A nanobody against a two-helix face of a Bacteroidales DUF3791 protein

The surface covered by the binder is formed mainly by two helices of the target, with a short loop at either edge. Its middle is greasy, lined with phenylalanine, isoleucine, leucine and valine, while charged residues, mostly acidic, stand around it. A binder here has to offer oily side chains to the middle and suitable charges to the rim.

The target is a DUF3791 domain-containing protein from Bacteroidales, and the sequence may be one domain of it. The binder is a nanobody, a single antibody domain that reaches its target mostly through three loops, CDR1, CDR2 and CDR3. Everything below, structures and outcomes alike, is computed: each effect is a structure prediction model's judgement of the interface, and no experiment has confirmed any of it.

Target sequence: MNEQIDIPAELYEDEVVCFFADRYHTSTENVVRCFLVQDGICPEQENEPITFRLEDNEMEIMRGLIYGSHS

Starting nanobody sequence: QVQLVESGGGLVQAEGSLRLSCLVSGDADDIDFTGWYRQAPGKQREFVARILWGTDIKYADSVRGRFTISKDNSKKTLYLQMGSLQPEDTAVYYCRLIDGRHYWGQGTQVTVSS

The predicted pose of the binder on its target:
């Protein structure tokens, strides 16, 4: 569930996001969803529980990818 | 305030070698990710190699064994040593940095002639 944050479509194919998906044996969609829940953007849904937690350094990468683009 | 400046591209014969450099100018703190990507004509940009948190190195399958990523922290420079180059390696090569912010370099052209 996307709550007012524009998630770039290419993020779901981003190789760092793919790396996290592989690390946690999940999809890139679930990695992004996990990030949004951990960052307080989205609530966790009871029928779609989050089964892993991104570490603080992983959250920093995700913030850079989603919020922090600089040219 | 961070800028990435690639250099070292050029024209090289098949089976040849090149070393690309990416100078990180500006104040990058707590670098999480540095890496190389490439984009061939008519293709999407693809992953080549990266260093995650200074220690975790990964290569695309297509370059494993031929390319080596490294860095020199004292020179604030990321390197890509490319060996056994093939025409399929022809592309614009970009470096990428994430430190809570996200940066791309301008790219450097690598052309491998058959």
């Amino acid at each position: 569930m996307n709550e007012q944050i524009d998630i770039p479509a290419e993020l779901y194919e981003d190789e760092v996001v793919c790396f996290f998906a592989d690390r946690y044996h999940t999809s890139t969609e679930n990695v992004v969803r996990c990030f949004l829940v951990q960052d307080g953007i989205c609530p966790e849904q009871e029928n779609e529980p989050i089964t892993f937690r991104l570490e603080d350094n992983e959250m920093e990468i995700m913030r850079g990818l989603i919020y922090g683009s600089h040219s | 305030q961070v800028q990435l400046v690639e250099s070292g591209g050029g024209l090289v014969q098949a089976e040849g070698s090149l070393r690309l450099s990416c100078l990180v100018s500006g104040d990058a703190d707590d670098i999480d990710f540095t890496g190389w990507y490439r984009q061939a004509p008519g293709k999407q940009r693809e992953f080549v190699a990266r260093i995650l948190w200074g220690t975790d190195i990964k290569y695309a399958d297509s370059v494993r064994g031929r390319f080596t990523i490294s860095k020199d922290n004292s020179k604030k420079t990321l390197y890509l040593q490319m060996g056994s180059l093939q025409p399929e390696d022809t592309a614009v090569y970009y470096c990428r940095l994430i430190d809570g912010r996200h940066y791309w370099g301008q790219g450097t052209q690598v052309t491998v002639s058959s």

Residues are numbered sequentially along each chain as shown, not by an antibody scheme.

In the starting model, the binder's Leu52 and Trp53 in CDR2 lie against the target's Phe19 and Phe20, and Trp53 also reaches Ile61. Binder Phe33 in CDR1 covers target Val16, and framework Phe47 rests on target Glu15. In CDR3, binder Arg96 forms a salt bridge with target Asp14, Ile98 sits on Ile61 and Leu65, and His102 contacts Leu65. One feature looks awkward: binder Asp32 lies close to target Glu60, and both are negative.

Each candidate below alters the incumbent, the best design so far, which at first is the starting nanobody.

Q: What happens with Asp32→Pro/Leu52→Lys/Arg96→Lys, one replacement in each CDR?

A: The predicted effect is strongly negative, and the incumbent stays. Asp32 had touched target Glu60 and Ile61, Leu52 had covered Phe19, and Arg96 had paired with Asp14; the model now places none of the three reliably. A likely contributor is lysine 52, which brings a charge to greasy Phe19, but the three replacements cannot be separated.

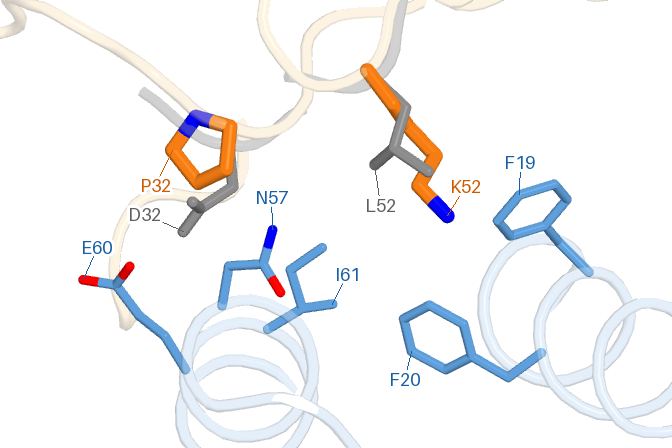
Asp32→Pro and Leu52→Lys near target Phe19, Phe20, Asn57, Glu60 and Ile61, with the old side chains gray, the new ones orange and the target's residues blue. Throughout, dashed lines are the polar contacts of just the one model drawn; only those that persist from model to model count as bonds in the text.

Q: What does His102→Ser/Tyr103→Gln do, near the end of CDR3?

A: Strongly negative is the predicted effect, so neither replacement is kept. His102 had lain on target Leu65, with backbone hydrogen bonds to Gly68 and His70, and Tyr103 had rested on His70. Both new side chains are smaller or less oily and lack a ring, which may weaken the cover over this edge. Which one matters more is unknown.

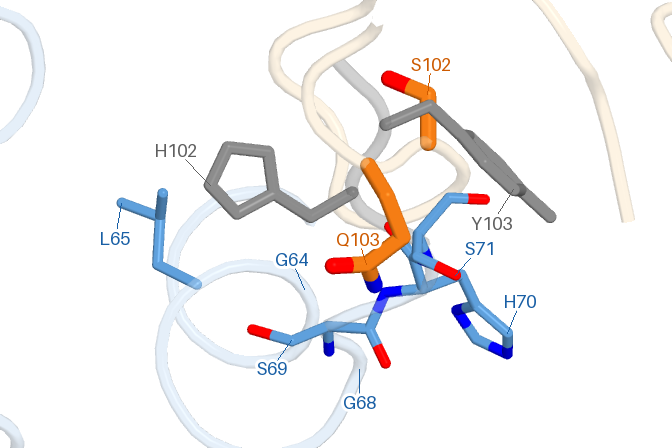
His102→Ser and Tyr103→Gln near target Leu65, Gly68 and His70.

Q: And Arg50→Ser, a single replacement at the start of CDR2?

A: The predicted effect is negative, though less severely so than for the candidates above, and the incumbent stands. Arg50 had only grazed target Phe19, so little visible contact was at stake. Serine is short and uncharged, and the loss of arginine's reach or charge may be what hurts; the contacts alone do not settle it.

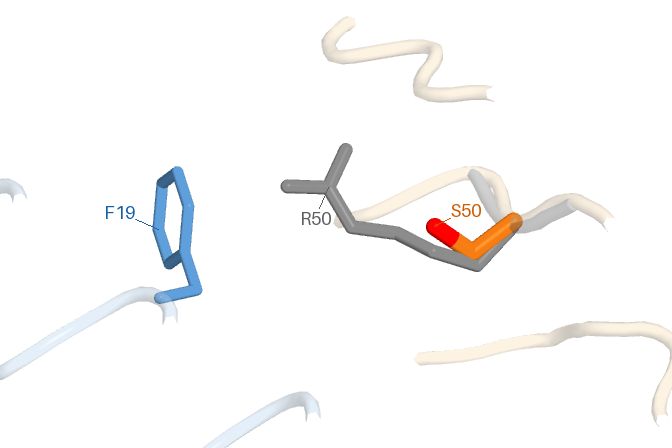
Arg50→Ser near target Phe19.

Q: Asp32 sits close to an acidic target residue. What does Asp32→Arg, which reverses its charge, do?

A: The predicted effect is strongly negative, and Asp32 remains. On charge alone, arginine should suit target Glu60 better than aspartate does, yet the model finds no dependable placement for it. An opposite charge is apparently not enough at this spot, which also borders oily Ile61. The contacts do not show why.

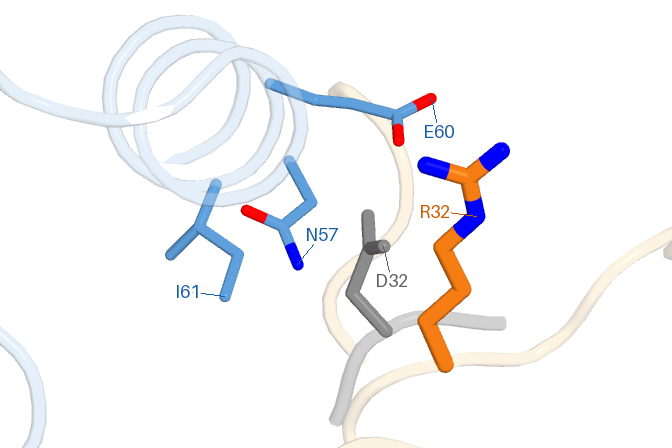
Asp32→Arg near target Asn57, Glu60 and Ile61.

Q: What comes of Leu52→Ile, a swap between two oily side chains of equal size in CDR2?

A: Here the predicted effect is positive, and the candidate becomes the incumbent. Isoleucine 52 still covers target Phe19, as leucine did. The larger changes are next door: binder Phe33 now also meets Phe19, Phe20 and Ile61, while Asp32 moves out of contact with Glu60 and Ile61. Relief from that clash of like charges may be part of the gain.

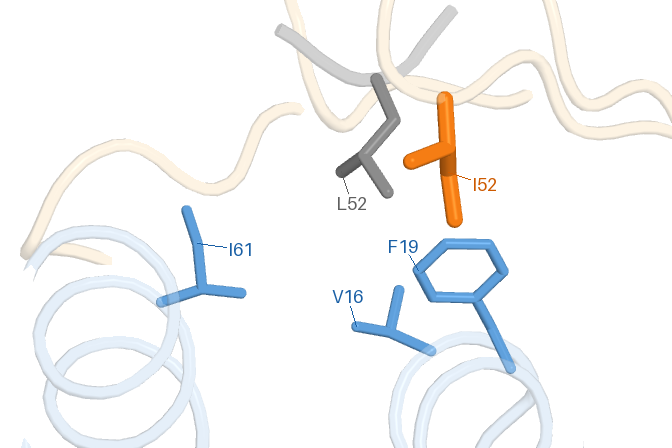
Leu52→Ile near target Val16, Phe19 and Ile61.

Q: Next is Asp32→Phe/Trp53→Glu, which puts an aromatic ring in CDR1 and takes one out of CDR2. How does it fare?

A: The predicted effect is positive, and both replacements are carried forward. Asp32 had no steady contact by this stage; phenylalanine 32 reaches target Val16, Phe19, Phe20 and Ile61. Trp53 had touched Phe19 and Arg23, and glutamate 53 keeps Phe19 while forming a salt bridge with Arg23. The binder also shifts, so that Arg50 pairs with Glu15 and His102 bonds to the backbone of Ile61, while Phe33 gives up Phe19, Phe20 and Ile61. A ring among oily residues and an acid beside an arginine are both sensible matches, but their shares are not separated.

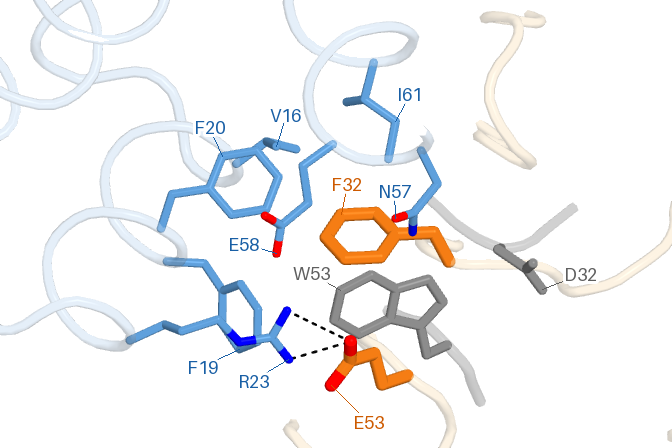
Asp32→Phe and Trp53→Glu near target Val16, Phe19, Phe20, Arg23 and Ile61.

Q: Does position 32 need a ring, or will any oily side chain do? Phe32→Ile tests this alone.

A: The predicted effect is strongly negative, and Phe32 is retained. It had spanned target Val16, Phe19, Phe20 and Ile61, and with isoleucine the model loses its confidence in that arrangement. Isoleucine is oily too, but smaller and without a ring, so the broad aromatic face is probably what counts.

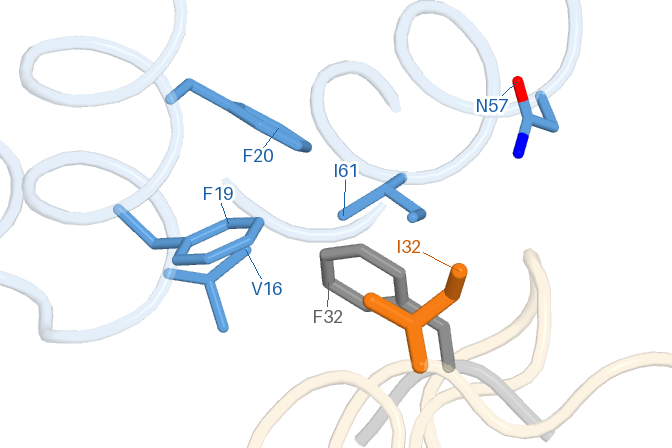
Phe32→Ile near target Val16, Phe19, Phe20 and Ile61.

Q: What if the same change comes with two more, as Phe32→Ile/Glu53→Leu/Gly100→Lys?

A: Again the predicted effect is strongly negative, and nothing is adopted. Phe32 had its four oily partners, Glu53 its contact with target Phe19 and salt bridge with Arg23, and Gly100 only a glancing touch on Glu60 and Ile61. Phe32→Ile is enough by itself to produce such a result, so this candidate says little about the other two.

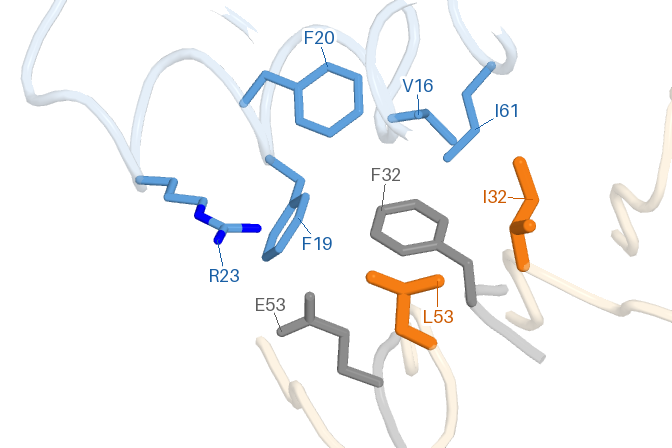
Phe32→Ile and Glu53→Leu near target Val16, Phe19, Phe20, Arg23 and Ile61.

Q: How does Glu53→Leu/Ile98→Val do, with Phe32 left in place?

A: The predicted effect is neutral, and the incumbent is kept. Leucine 53 loses the salt bridge with target Arg23 and merely brushes Phe19, while valine 98 still covers Ile61. Asp56 and His102 also drop contacts, with Phe19 and Ile61 respectively. Since the loss of the Arg23 bridge costs nothing overall, that bridge is perhaps helpful rather than essential, unless valine 98 is making up for it.

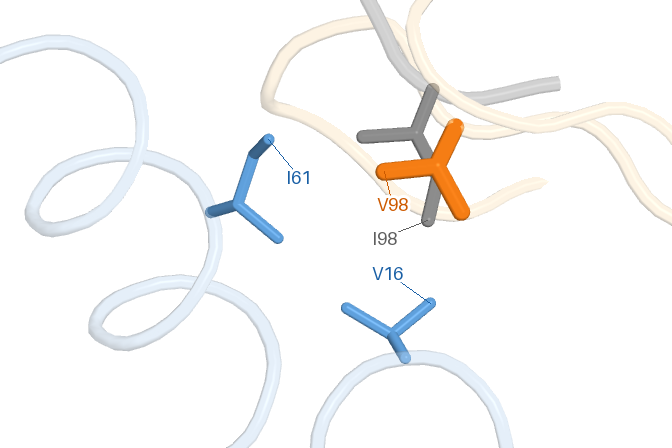
Ile98→Val near target Val16 and Ile61.

Q: What about Phe33→Trp/Asp56→Gln, a bigger ring in CDR1 and a neutral side chain in CDR2?

A: This candidate's predicted effect is strongly negative, and it is dropped. Phe33 had rested on target Val16 and Asp56 on Phe19, and neither contact is modelled with confidence afterwards. Tryptophan may simply be too large beside Val16, but the loss of the aspartate could equally be to blame.

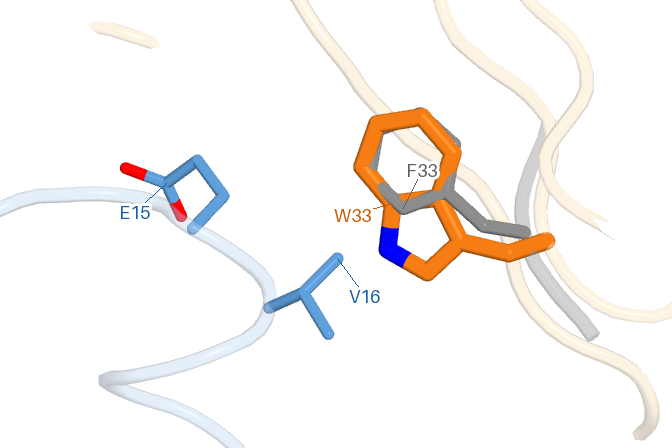
Phe33→Trp near target Glu15 and Val16.

Q: And Phe32→Ile/Glu53→Gln, where the second replacement keeps glutamate's shape but not its charge?

A: Strongly negative once more is the predicted effect, so the incumbent holds. Glutamine cannot form glutamate's salt bridge with target Arg23. Even so, Phe32→Ile gives as poor a result alone, so the damage cannot be charged to position 53.

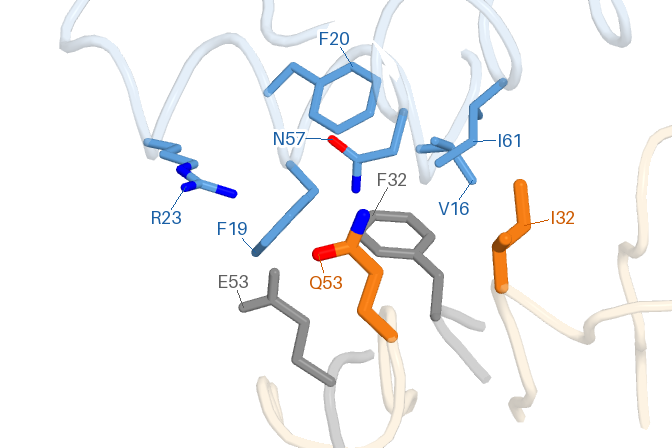
Phe32→Ile and Glu53→Gln near target Val16, Phe19, Phe20, Arg23 and Ile61.

Q: What does Arg50→Tyr/Arg101→Ser do, removing a positive charge from both CDR2 and CDR3?

A: The predicted effect is strongly negative, and both arginines stay. Arg50 had formed a salt bridge with target Glu15, whereas Arg101 had only skimmed Glu60. Tyrosine has size but no positive charge for Glu15, which makes position 50 the likelier source of the trouble, though the pair was not split.

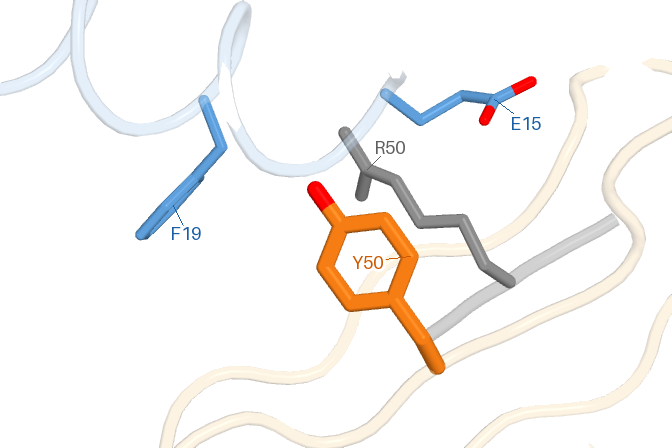
Arg50→Tyr near target Glu15 and Phe19.

Q: What follows from Asp56→Leu/Lys58→Arg, both in CDR2?

A: The predicted effect is strongly negative, and neither replacement survives. Asp56 had touched target Phe19, and Lys58 had both covered Glu15 and paired with it. Leucine is oily like Phe19 and arginine keeps lysine's charge, so neither swap looks bad on paper. The contacts do not explain the result.

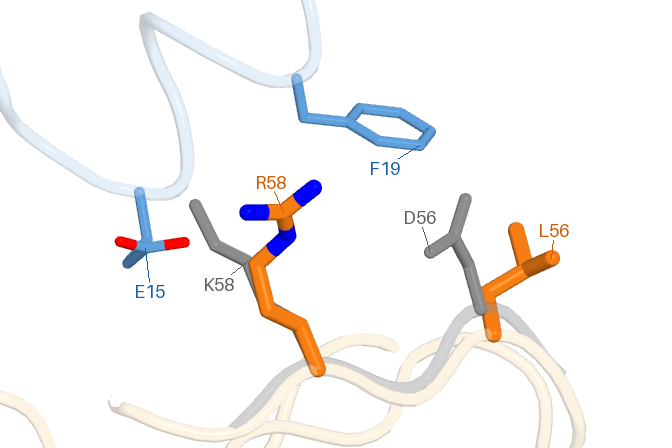
Asp56→Leu and Lys58→Arg near target Glu15 and Phe19.

Q: How does Phe33→Met/His102→Asn fare, with a flexible oily chain in CDR1 and a smaller polar one in CDR3?

A: The predicted effect is positive, and both replacements join the incumbent. Methionine 33 covers target Val16 just as phenylalanine did. Asparagine 102 keeps Leu65 but gives up Gly64, Ile61 and the hydrogen bond to Ile61's backbone, while Ile98 gains Val16. On balance contacts are lost, so they do not account for the gain, nor can it be assigned to either replacement.

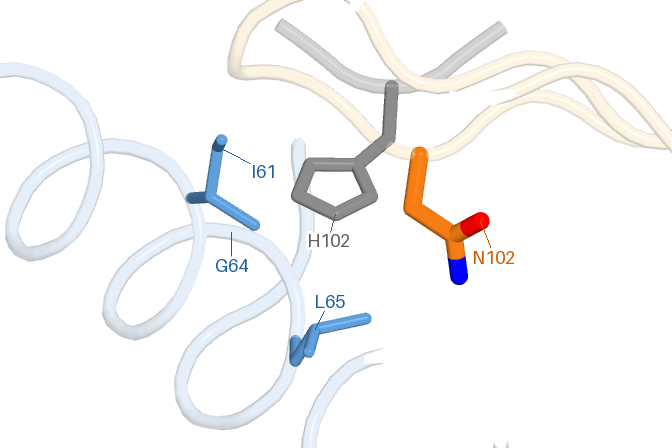
His102→Asn near target Ile61, Gly64 and Leu65.

Q: What does Ile31→Val change in CDR1?

A: The predicted effect is nil, near enough, and Ile31 stays. Neither side chain has a steady contact with the target, and the two differ by a single carbon, so a flat result is unsurprising.

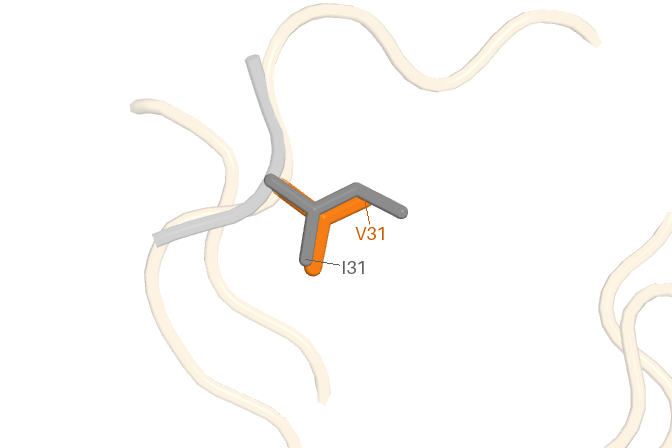
Ile31→Val, with no target residue close enough to be drawn.

Q: Then Asp30→Asn/Ile98→Val/Arg101→Gly: one replacement in CDR1 and two in CDR3. What is the result?

A: The predicted effect is positive, and all three are carried forward. Positions 30 and 101 have no steady target contact before or after, and valine 98 only skims target Val16 and Ile61, which isoleucine had covered more fully. The interface thus offers no reason for the gain, and the three cannot be told apart.

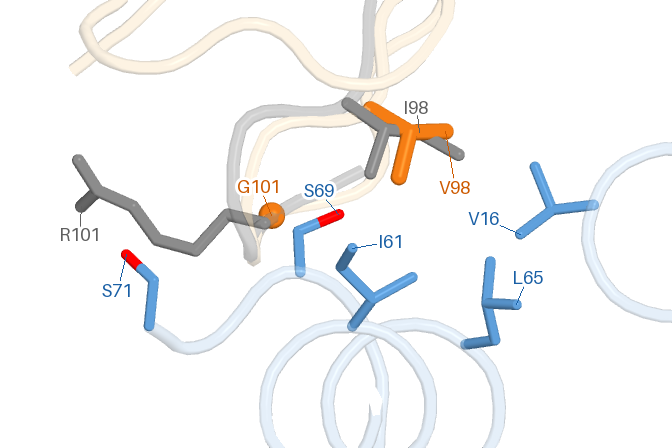
Ile98→Val and Arg101→Gly near target Val16, Ile61, Leu65, Ser69 and Ser71.

Q: What happens with Arg96→Tyr/Tyr103→Phe in CDR3?

A: The predicted effect is strongly negative, and the incumbent is unchanged. Arg96 had held its salt bridge with target Asp14, while Tyr103 had made only slight contact with Ser71. Tyrosine 96 has no positive charge to offer Asp14, which may be the main loss, but Tyr103→Phe is not cleared.

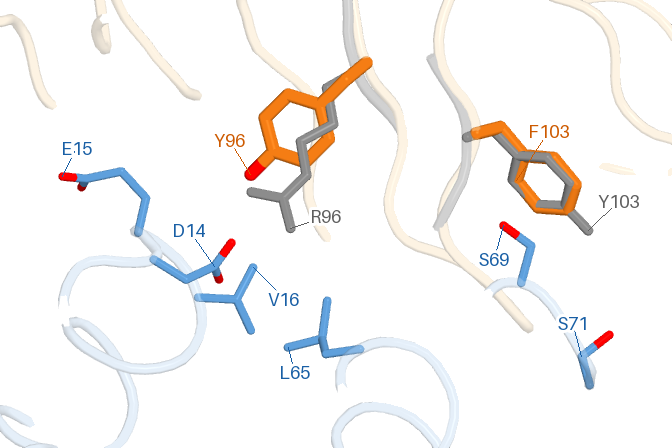
Arg96→Tyr and Tyr103→Phe near target Asp14, Glu15, Val16, Leu65 and Ser71.

Q: Finally, what does Arg50→Tyr/Asp56→Gly do in CDR2?

A: The predicted effect is strongly negative, and neither replacement is taken up. Arg50 had paired with target Glu15 and Asp56 had touched Phe19. Losing the positive charge opposite Glu15 is a plausible cause, yet glycine also strips away the whole side chain at 56, so the blame stays shared.

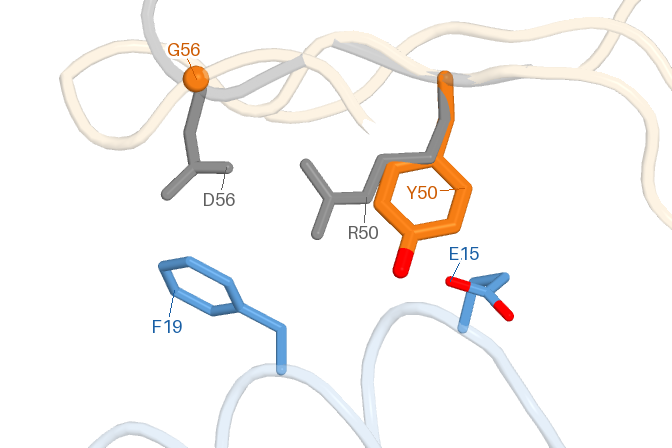
Arg50→Tyr and Asp56→Gly near target Glu15 and Phe19.

The best design overall is therefore the incumbent that carries Asp30→Asn, Asp32→Phe, Phe33→Met, Leu52→Ile, Trp53→Glu, Ile98→Val, Arg101→Gly and His102→Asn. Its predicted improvement over the starting nanobody is large, though the model is only moderately confident in the interface.

Final nanobody sequence: QVQLVESGGGLVQAEGSLRLSCLVSGDADNIFMTGWYRQAPGKQREFVARIIEGTDIKYADSVRGRFTISKDNSKKTLYLQMGSLQPEDTAVYYCRLVDGGNYWGQGTQVTVSS

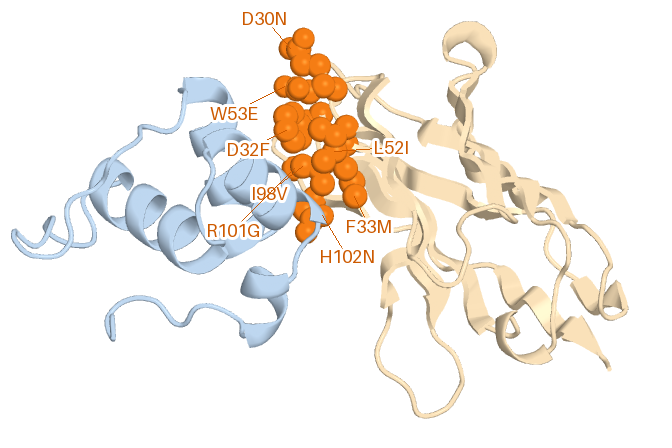
The whole final complex, with the target pale blue, the binder pale orange and the side chains that differ from the start shown as orange spheres.

What does this target want from a binder? For the greasy middle, the predictions favor a broad aromatic side chain at binder position 32, over target Val16, Phe19, Phe20 and Ile61; isoleucine fails there even alone, and so did arginine in the starting design. Position 52 favors a compact oily side chain against Phe19, with isoleucine ahead of leucine. Position 33 accepts methionine over Val16, while tryptophan fared badly in a pair.

For the rim, the predictions favor keeping arginine at 50, near target Glu15: serine alone is worse, and tyrosine fails in two pairs. Arg96, facing Asp14, is also best left alone, as is the CDR2 pair Asp56 and Lys58, although these three were only ever changed alongside other residues. Glutamate at 53 suits Arg23 but may be dispensable. At 102, asparagine is acceptable with methionine 33, whereas serine failed beside a change at Tyr103, itself safer kept. Positions 30, 31 and 101 have no steady contact in the final model, and valine at 98 is tolerated. The main things to avoid are shrinking the ring at 32 and removing the positive charge at 50.